# Editing a minibinder against a Flavobacterium GDSL esterase/lipase

The target is a GDSL-type esterase/lipase family protein from Flavobacterium sp., or possibly one domain of it. Its binding site spans helices and loops, mixing aromatic side chains with polar groups.

Target sequence: MSGFQNIVLFGDSITQFWSNYDPDFFESNNLINKGISGQTTSQMLDRFDNDVIKLQPKTVVILAGINDIAENNGPIAIDAVLHNVHIMVEKALQYKIEVLLCSLLPANRFYWNPKIQPASKVLELNSLLKNYANTNALIFVDFFTAMVDTSNGLLHNYGTDGVHPNLEGYLKMKSILDPYLKS

Starting binder, 91 residues: NKKGKKVMEPGQRKHFEAAIELIEEAKKQAEAGDQEEFRAILAFLPNVLMEAKNNGFEDQEKLLKKKLKGLIENLPEEDAEEVKETMKPVM

Modelled complex:
């Protein structure tokens, strides 16, 4: 690894907490954690220059959208969420940063906003993210398929609050992501 | 920015407020003998405490820990031990 062949993981609490569960994954692979809990894609877009572009990483891993669906900063249309992701991706590509675009993890409940039934919106956003990635020849990292239960929720083995992975969930995510980091 | 106190974003505030309410709900469910609901509520609490620690929400971390201590002290031994075990990774 020359100097700083850094990979930035850019996201929300799911990204932020990954370093709490598996710090060696980050240290061993020169991963920089730029997760901030609770953030929507609008908030992530606002800090994209400072947290990604200025670091000049080889690769950015983008995992975003669940807090938009949770309405953490008010209601937002799925197309607007996708538009925010599009802007971040185009900016990264403009600066020759490789993009790994992640699916959302499964979720069918939010304990902090129980009026929201997220499963159908997670499916919709994941379909749109996948189509966008395919149309633009971007790598799409699919966490959803390996982690979903029969009710479109997060498998209890991978996290019991329905949103946030436990250690086993992060180990599964690592097993999925790691091959893309070595290429 | 306040001395050693970070400002919570709207989503983080919603997480914190929900956790405070859920601690009281967990007590009610344990007293009612609804062990399934008690455990389901407990699953969320470690993540909110981890959020507070990671983001420097010192007052909120302190209040959450105080409320959790109160929950543990006011539960039967078996239920209290389950709370302790659930919170162990973040305490």
């Amino acid at each position: 690894m020359s100097g700083f062949q850094n990979i930035v993981l850019f996201g929300d609490s799911i990204t932020q907490f990954w370093s709490n569960y598996d710090p060696d994954f980050f240290e061993s692979n020169n991963l920089i954690n730029k997760g901030i809990s609770g953030q929507t894609t609008s908030q992530m877009l606002d800090r994209f220059d400072n947290d990604v572009i200025k670091l000049q990483p080889k690769t950015v891993v983008i995992l975003a959208g669940i807090n938009d669906i949770a309405e953490n900063n008010g209601p937002i249309a799925i197309d607007a969420v996708l538009h925010n992701v599009h802007i971040m991706v185009e900016k990264a590509l403009q600066y020759k940063i490789e993009v790994l675009l992640c699916s959302l993890l499964p979720a069918n409940r939010f304990y902090w906003n129980p009026k929201i039934q997220p499963a159908s919106k997670v499916l919709e956003l994941n379909s749109l993210l996948k189509n966008y990635a395919n149309t633009n020849a971007l790598i799409f990292v699919d966490f959803f398929t390996a982690m979903v239960d029969t009710s479109n929720g997060l498998l209890h083995n991978y996290g019991t609050d329905g949103v946030h992975p436990n250690l086993e969930g992060y180990l599964k995510m690592k097993s999925i992501l790691d091959p893309y980091l070595k290429s | 920015n306040k001395k050693g106190k970070k400002v919570m974003e709207p989503g983080q505030r919603k997480h914190f407020e929900a956790a405070i309410e859920l601690i009281e709900e967990a007590k009610k469910q344990a007293e009612a003998g609804d062990q399934e609901e008690f455990r389901a509520i407990l699953a969320f609490l470690p993540n909110v405490l981890m959020e507070a620690k990671n983001n420097g929400f010192e007052d909120q971390e302190k209040l959450l820990k105080k409320k959790l201590k109160g929950l543990i002290e006011n539960l039967p031994e078996e239920d209290a031990e389950e709370v302790k075990e659930t919170m162990k990774p973040v305490m």

The binder meets the site mainly through two helices. Every structure here is computed, and every verdict on binding comes from a prediction about the interface, not a measurement. Each design is made from the best one so far, called the reference, and compared with it.

1. Binder A18, in the first helix, rests against target W112, while binder A40, in the second, only grazes target Y111. Would A18M with A40F hurt how this binder sticks to the target? Prediction: yes, the pair is expected to hurt, and it is dropped. The methionine reaches target Y111 as well as W112, and the phenylalanine lies against target R109. The extra bulk may fit poorly despite these contacts, but neither edit can be blamed alone.

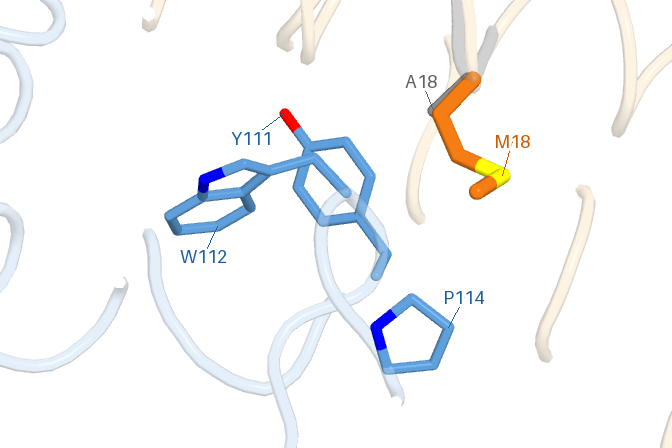
A18M beside target Y111 and W112, with the old side chain in gray, the new one in orange and target residues in blue. These views use one predicted model apiece and draw its polar contacts as dashes; a bond that most other predictions lack is treated as absent in the text.

2. Binder G11, in the first helix, makes faint contact with target G38 and N72. Does G11Q help or harm binding? Prediction: it harms it greatly, so glycine stays. The variant cannot be placed on the target with confidence, which leaves no new contacts to interpret. Glycine has only a hydrogen for a side chain, and there may be no room here for glutamine.

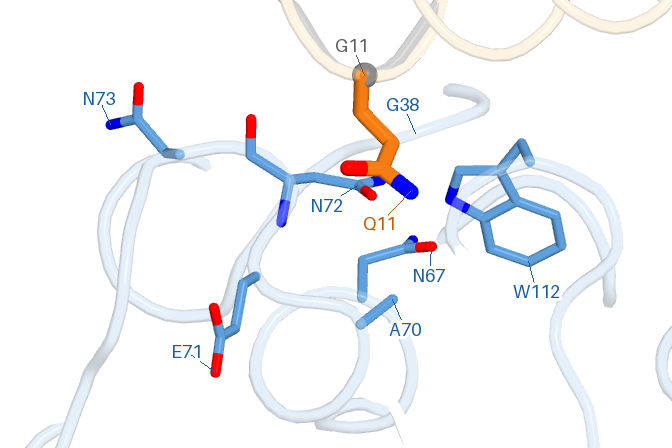
G11Q laid onto the reference's pose, near target G38, E71, N72 and N73.

3. Binder A43, in the second helix, sits against target T160 and D161. Is the effect of A43I on affinity positive, negative or null? Prediction: negative, and the reference stands. Isoleucine still meets target T160 but no longer packs against D161. A branched hydrocarbon probably fits this polar loop less well than alanine's single methyl group.

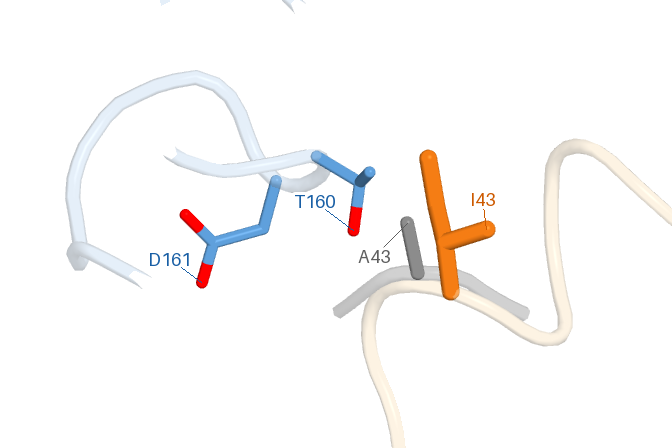
A43I with target T160 and D161.

4. Binder Q12, in the first helix, hydrogen-bonds to both the backbone and the side chain of target S37. Is Q12S a good or bad idea for binding? Prediction: neither, really. Modelled binding holds steady, and the edit is not kept. The shorter serine hardly reaches target S37, and binder E51 and N55 also lose their bonds to it. These bonds may add little, perhaps because water can satisfy the same groups.

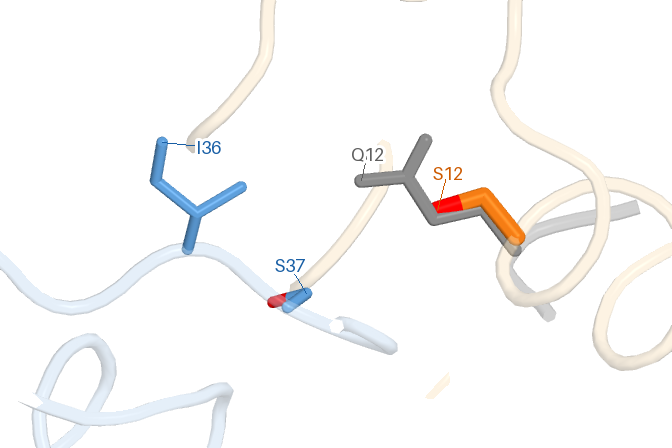
Q12S with target I36 and S37.

5. Binder E9, in a loop, lies against target Q39 and hydrogen-bonds to it and to Q43, while binder Q12 bonds to target S37. Is the variant with E9Y and Q12P stronger or weaker than the reference? Prediction: about on par, so neither edit carries forward. Tyrosine keeps the packing against target Q39 and bonds to the S37 backbone, while proline only skims target S37 and G38. The tyrosine may partly replace what the glutamine supplied.

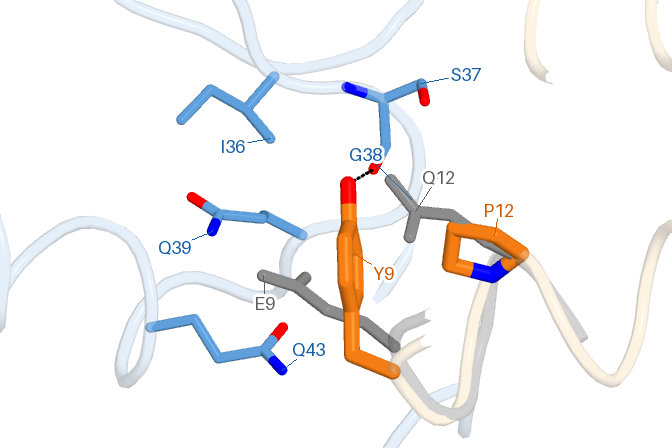
E9Y and Q12P near target S37, G38, Q39 and Q43.

6. Binder M50, in the second helix, nestles against target F17, N20 and Y21. Would M50I hurt the binder's hold? Prediction: yes, it should hurt, and methionine stays. Isoleucine touches the same residues, but binder N47 loses its bond to target D161 and its packing against H164. Binder H15 also loses its bond to target W112, though binder K14 gains contact with that ring. Replacing a flexible chain with a branched one may shift how the whole binder sits.

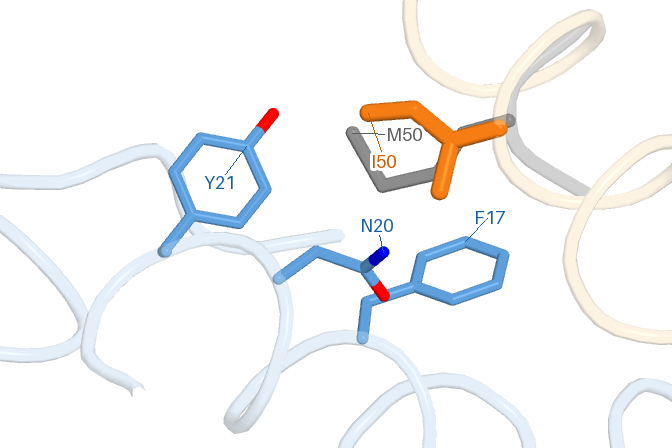
M50I with target F17, N20 and Y21.

7. Binder M8, in a loop, has no lasting contact with the target, and binder K14, in the first helix, hydrogen-bonds to the backbone of target E71. Do M8L and K14L together help or harm? Prediction: they help, and this design becomes the reference. Binder L8 still has no steady partner, while L14 packs against target N72. The gain comes although binder E9 loses its bond to target Q43 and binder Q12 its bond to the side chain of target S37. The contacts point toward position 14, but this design cannot separate the edits.

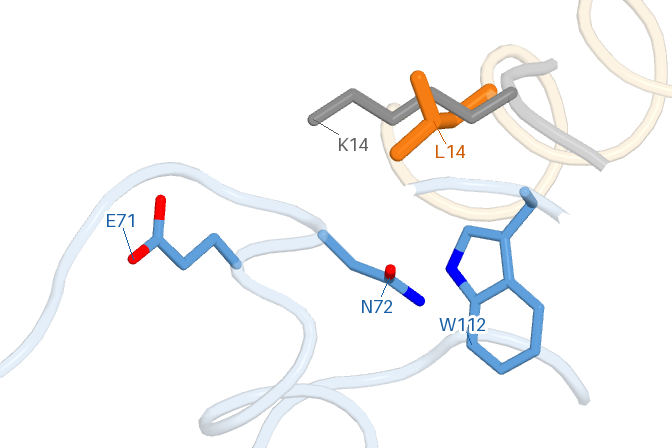
K14L near target E71, N72 and W112.

8. Binder L14 now rests on target N72. With binder L8 left in place, is the effect of L14K on affinity positive, negative or null? Prediction: negative, so leucine is retained. Lysine bonds to the backbones of target E71 and N72, and the bonds just lost by binder E9 and Q12 return. However, the salt bridge from binder E37 to target R109 goes, along with binder A40's packing on target Y111 and binder H15's bond to target W112. Leucine matters in this background, possibly through how it seats the binder against that aromatic loop.

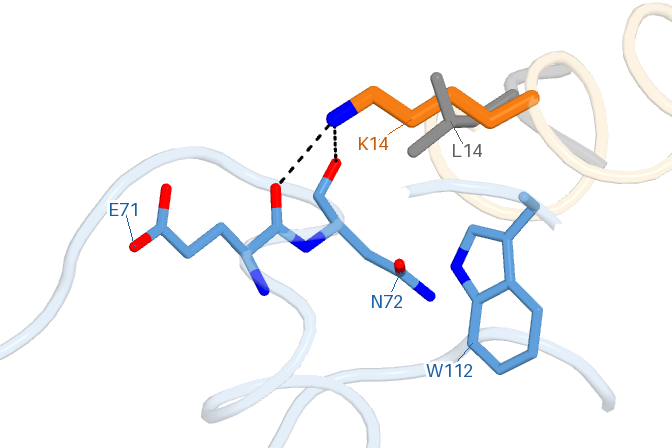
L14K near target E71, N72 and W112.

9. Binder G11 lies just within reach of target G38 and N72. Is G11S a good or bad idea? Prediction: a bad idea, as computed binding drops sharply and the edit is discarded. Serine packs against both target residues and bonds to the G38 backbone, while binder E9 trades its packing on target Q39 for a bond to Q43. The added contacts do not explain the loss. Since serine and glutamine both fare so badly, close approach here probably depends on having no side chain.

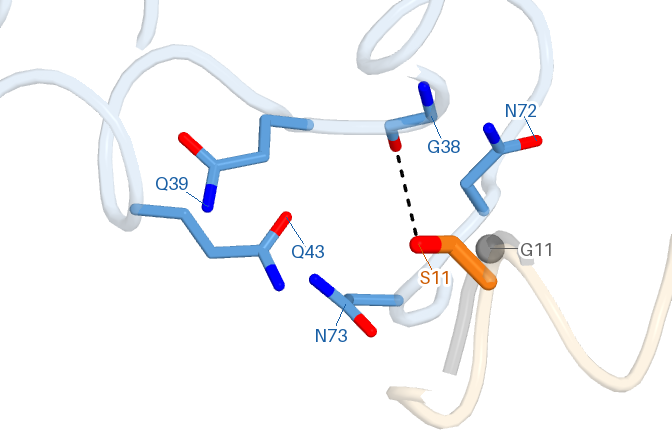
G11S with target G38, Q39, Q43 and N72.

10. Binder P46 sits in the second helix without a steady target contact. Is the P46K variant stronger or weaker than the reference? Prediction: stronger, and it becomes the reference, carrying M8L and K14L along. Lysine hydrogen-bonds to target Y21. Elsewhere, target Y111 gains a bond from binder E37 and packing from binder I41, while binder H15 loses its bond to target W112. Proline lacks the backbone NH that a regular helix uses, so the gain could come from a better-formed helix, the new bond, or both.

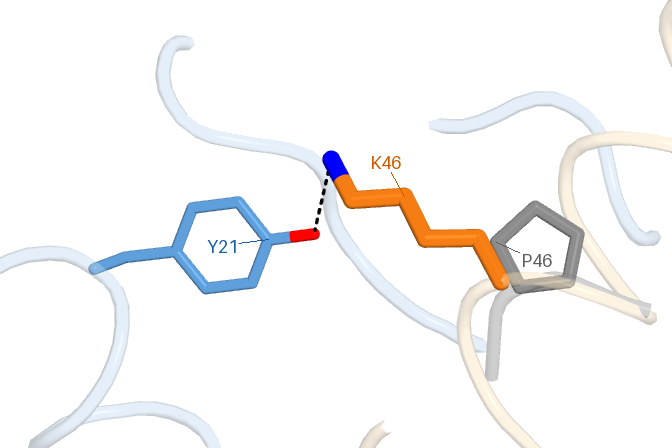
P46K with target Y21.

11. Binder E36, in the second helix, only brushes target H156. Would E36Q hurt binding? Prediction: no, there is likely no real effect, and the reference is unchanged. Glutamine finds no stable partner. Binder E37 gains packing on target Y111, and binder L14 loses contact with target W112. The negative charge at this edge of the interface seems to matter little.

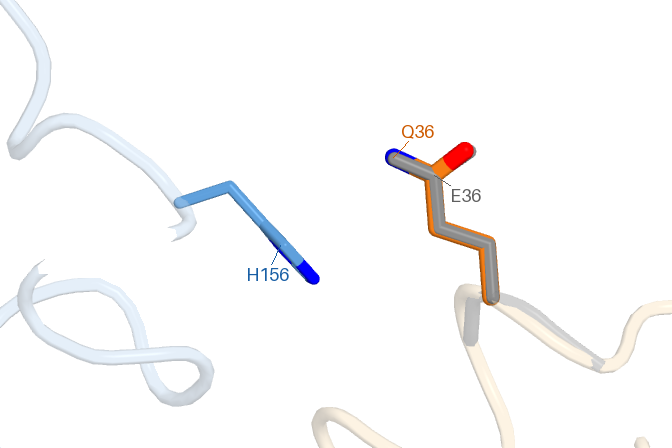
E36Q with target H156.

12. Binder L14 lies against target N72 and W112, while binder N54, in the second helix, touches target Q16 and hydrogen-bonds to N20. Do L14K and N54V together help or harm? Prediction: neither, really, and both are set aside. Lysine bonds to the backbones of target E71 and N72, and valine keeps the contact with target Q16 but cannot make the bond to N20. Either valine offsets a cost of lysine, or lysine is no longer costly in this reference.

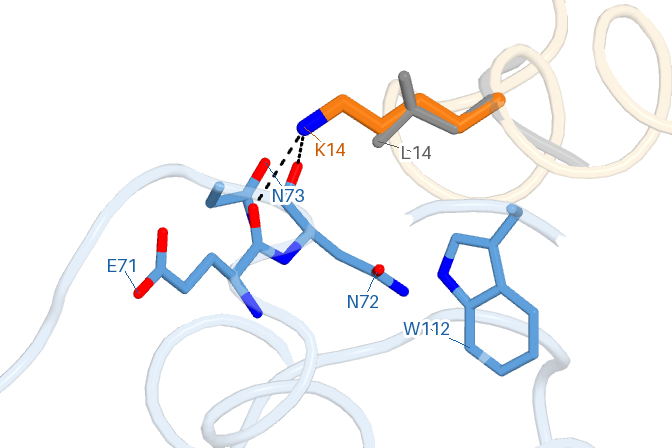
L14K with target E71, N72, N73 and W112.

13. Binder H15, in the first helix, leans on target W112, and binder E51, in the second, packs against target F17 and S37 and bonds to the latter. Is the effect of H15S with E51L positive, negative or null? Prediction: null, so the reference holds. Serine scarcely meets target W112, while leucine preserves the packing on target F17 and S37. The bonds from binder positions 51 and 55 to target S37 disappear. Unless the edits cancel each other, those bonds again look dispensable.

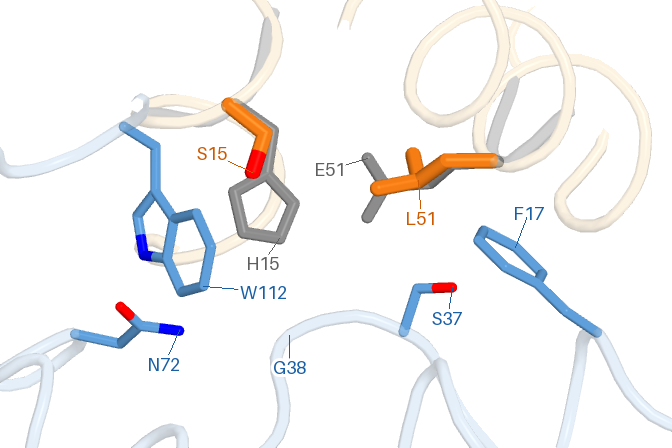
H15S and E51L with target F17, S37 and W112.

14. Binder L14 still contacts target N72 and W112. Is L14K alone a good or bad idea in the reference that carries P46K? Prediction: neither. Expected binding holds steady, and leucine stays. Lysine bonds to the backbones of target E71 and N72 and, unlike in design 8, also packs against N72 and W112. Its long hydrocarbon stem may stand in for leucine here, so design 12 needs no rescue by valine to explain it. The same edit can fare differently once another position has changed.

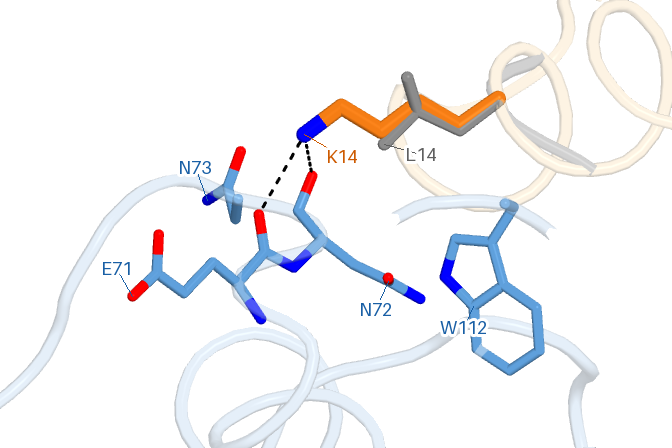
L14K beside target E71, N72, N73 and W112.

15. Binder A40 now packs against target Y111. Is the A40L variant a stronger or weaker binder? Prediction: about level with the reference, and it is not adopted. Leucine touches target Y111 and D161, binder F44 gains packing on that aspartate, and binder N47 bonds to target T160. In exchange, binder L14 leaves target W112 and binder K46 loses its bond to target Y21. The gains and losses may balance, and the Y21 bond does not appear essential.

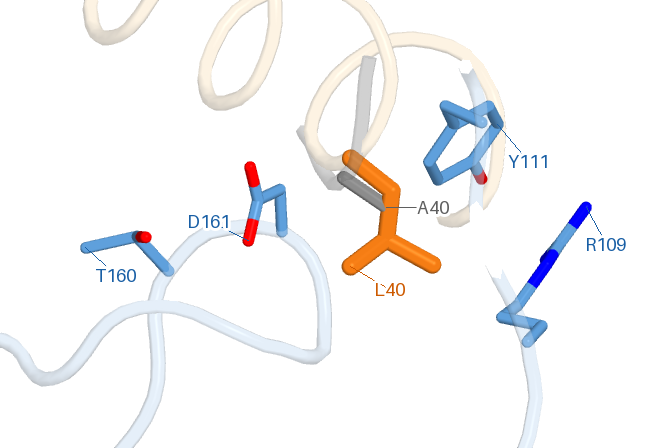
A40L with target R109, Y111, T160 and D161.

16. Binder E9 touches and hydrogen-bonds to target Q39, while binder E51 lies against target F17 and S37 and bonds to the serine. Would E9Y with E51M hurt how the binder sticks? Prediction: no, probably no real effect, and the edits are left out. Tyrosine keeps both kinds of contact with target Q39 and adds packing on I36. Methionine keeps glutamate's packing, but target S37 loses its bonds from binder positions 51 and 55. Neither edited position seems to need a negative charge.

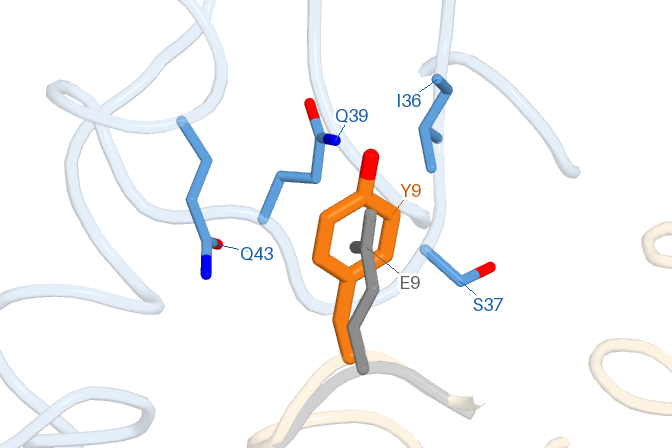
E9Y with target I36, S37, Q39 and Q43.

The best design overall is design 10, which carries M8L, K14L and P46K. It is predicted to bind far better than the start, and its interface is modelled with confidence.

Final sequence: NKKGKKVLEPGQRLHFEAAIELIEEAKKQAEAGDQEEFRAILAFLKNVLMEAKNNGFEDQEKLLKKKLKGLIENLPEEDAEEVKETMKPVM

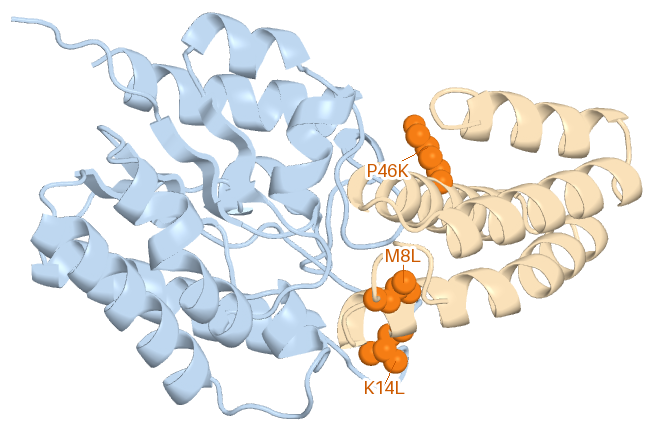
The whole final complex, with the target in pale blue, the binder in pale orange and the side chains that differ from the start as orange spheres.

The predictions favor a binder that covers the target's two aromatic patches. At the first, binder L14, H15, A18, L22, A40, I41 and F44 surround target Y111 and W112 with mostly nonpolar surface, while binder E37 pairs with target R109 and bonds to Y111. At the second, binder M50 lies across target F17, N20 and Y21, with binder K46 bonding to that tyrosine. Nearby, binder N47 bonds to target D161 and packs against F17 and H164. Binder L22, E37, I41, F44 and N47 are never edited, so their importance is inferred from contacts alone.

On the binder, the predictions favor glycine at 11, a small alanine at 43, flexible methionine at 50 and lysine over proline at 46. Position 14 appears to suit a side chain that packs against target N72, with leucine the safer choice across backgrounds. Positions 9, 12, 15, 36, 51 and 54 tolerate the replacements tried, several only tested in pairs, and position 40 accepts leucine. The edits to avoid are a side chain at 11 above all, then branched isoleucine at 43 or 50, and the bulky pairing of A18M with A40F. Extra hydrogen bonds alone are a poor guide to better predicted binding at this site.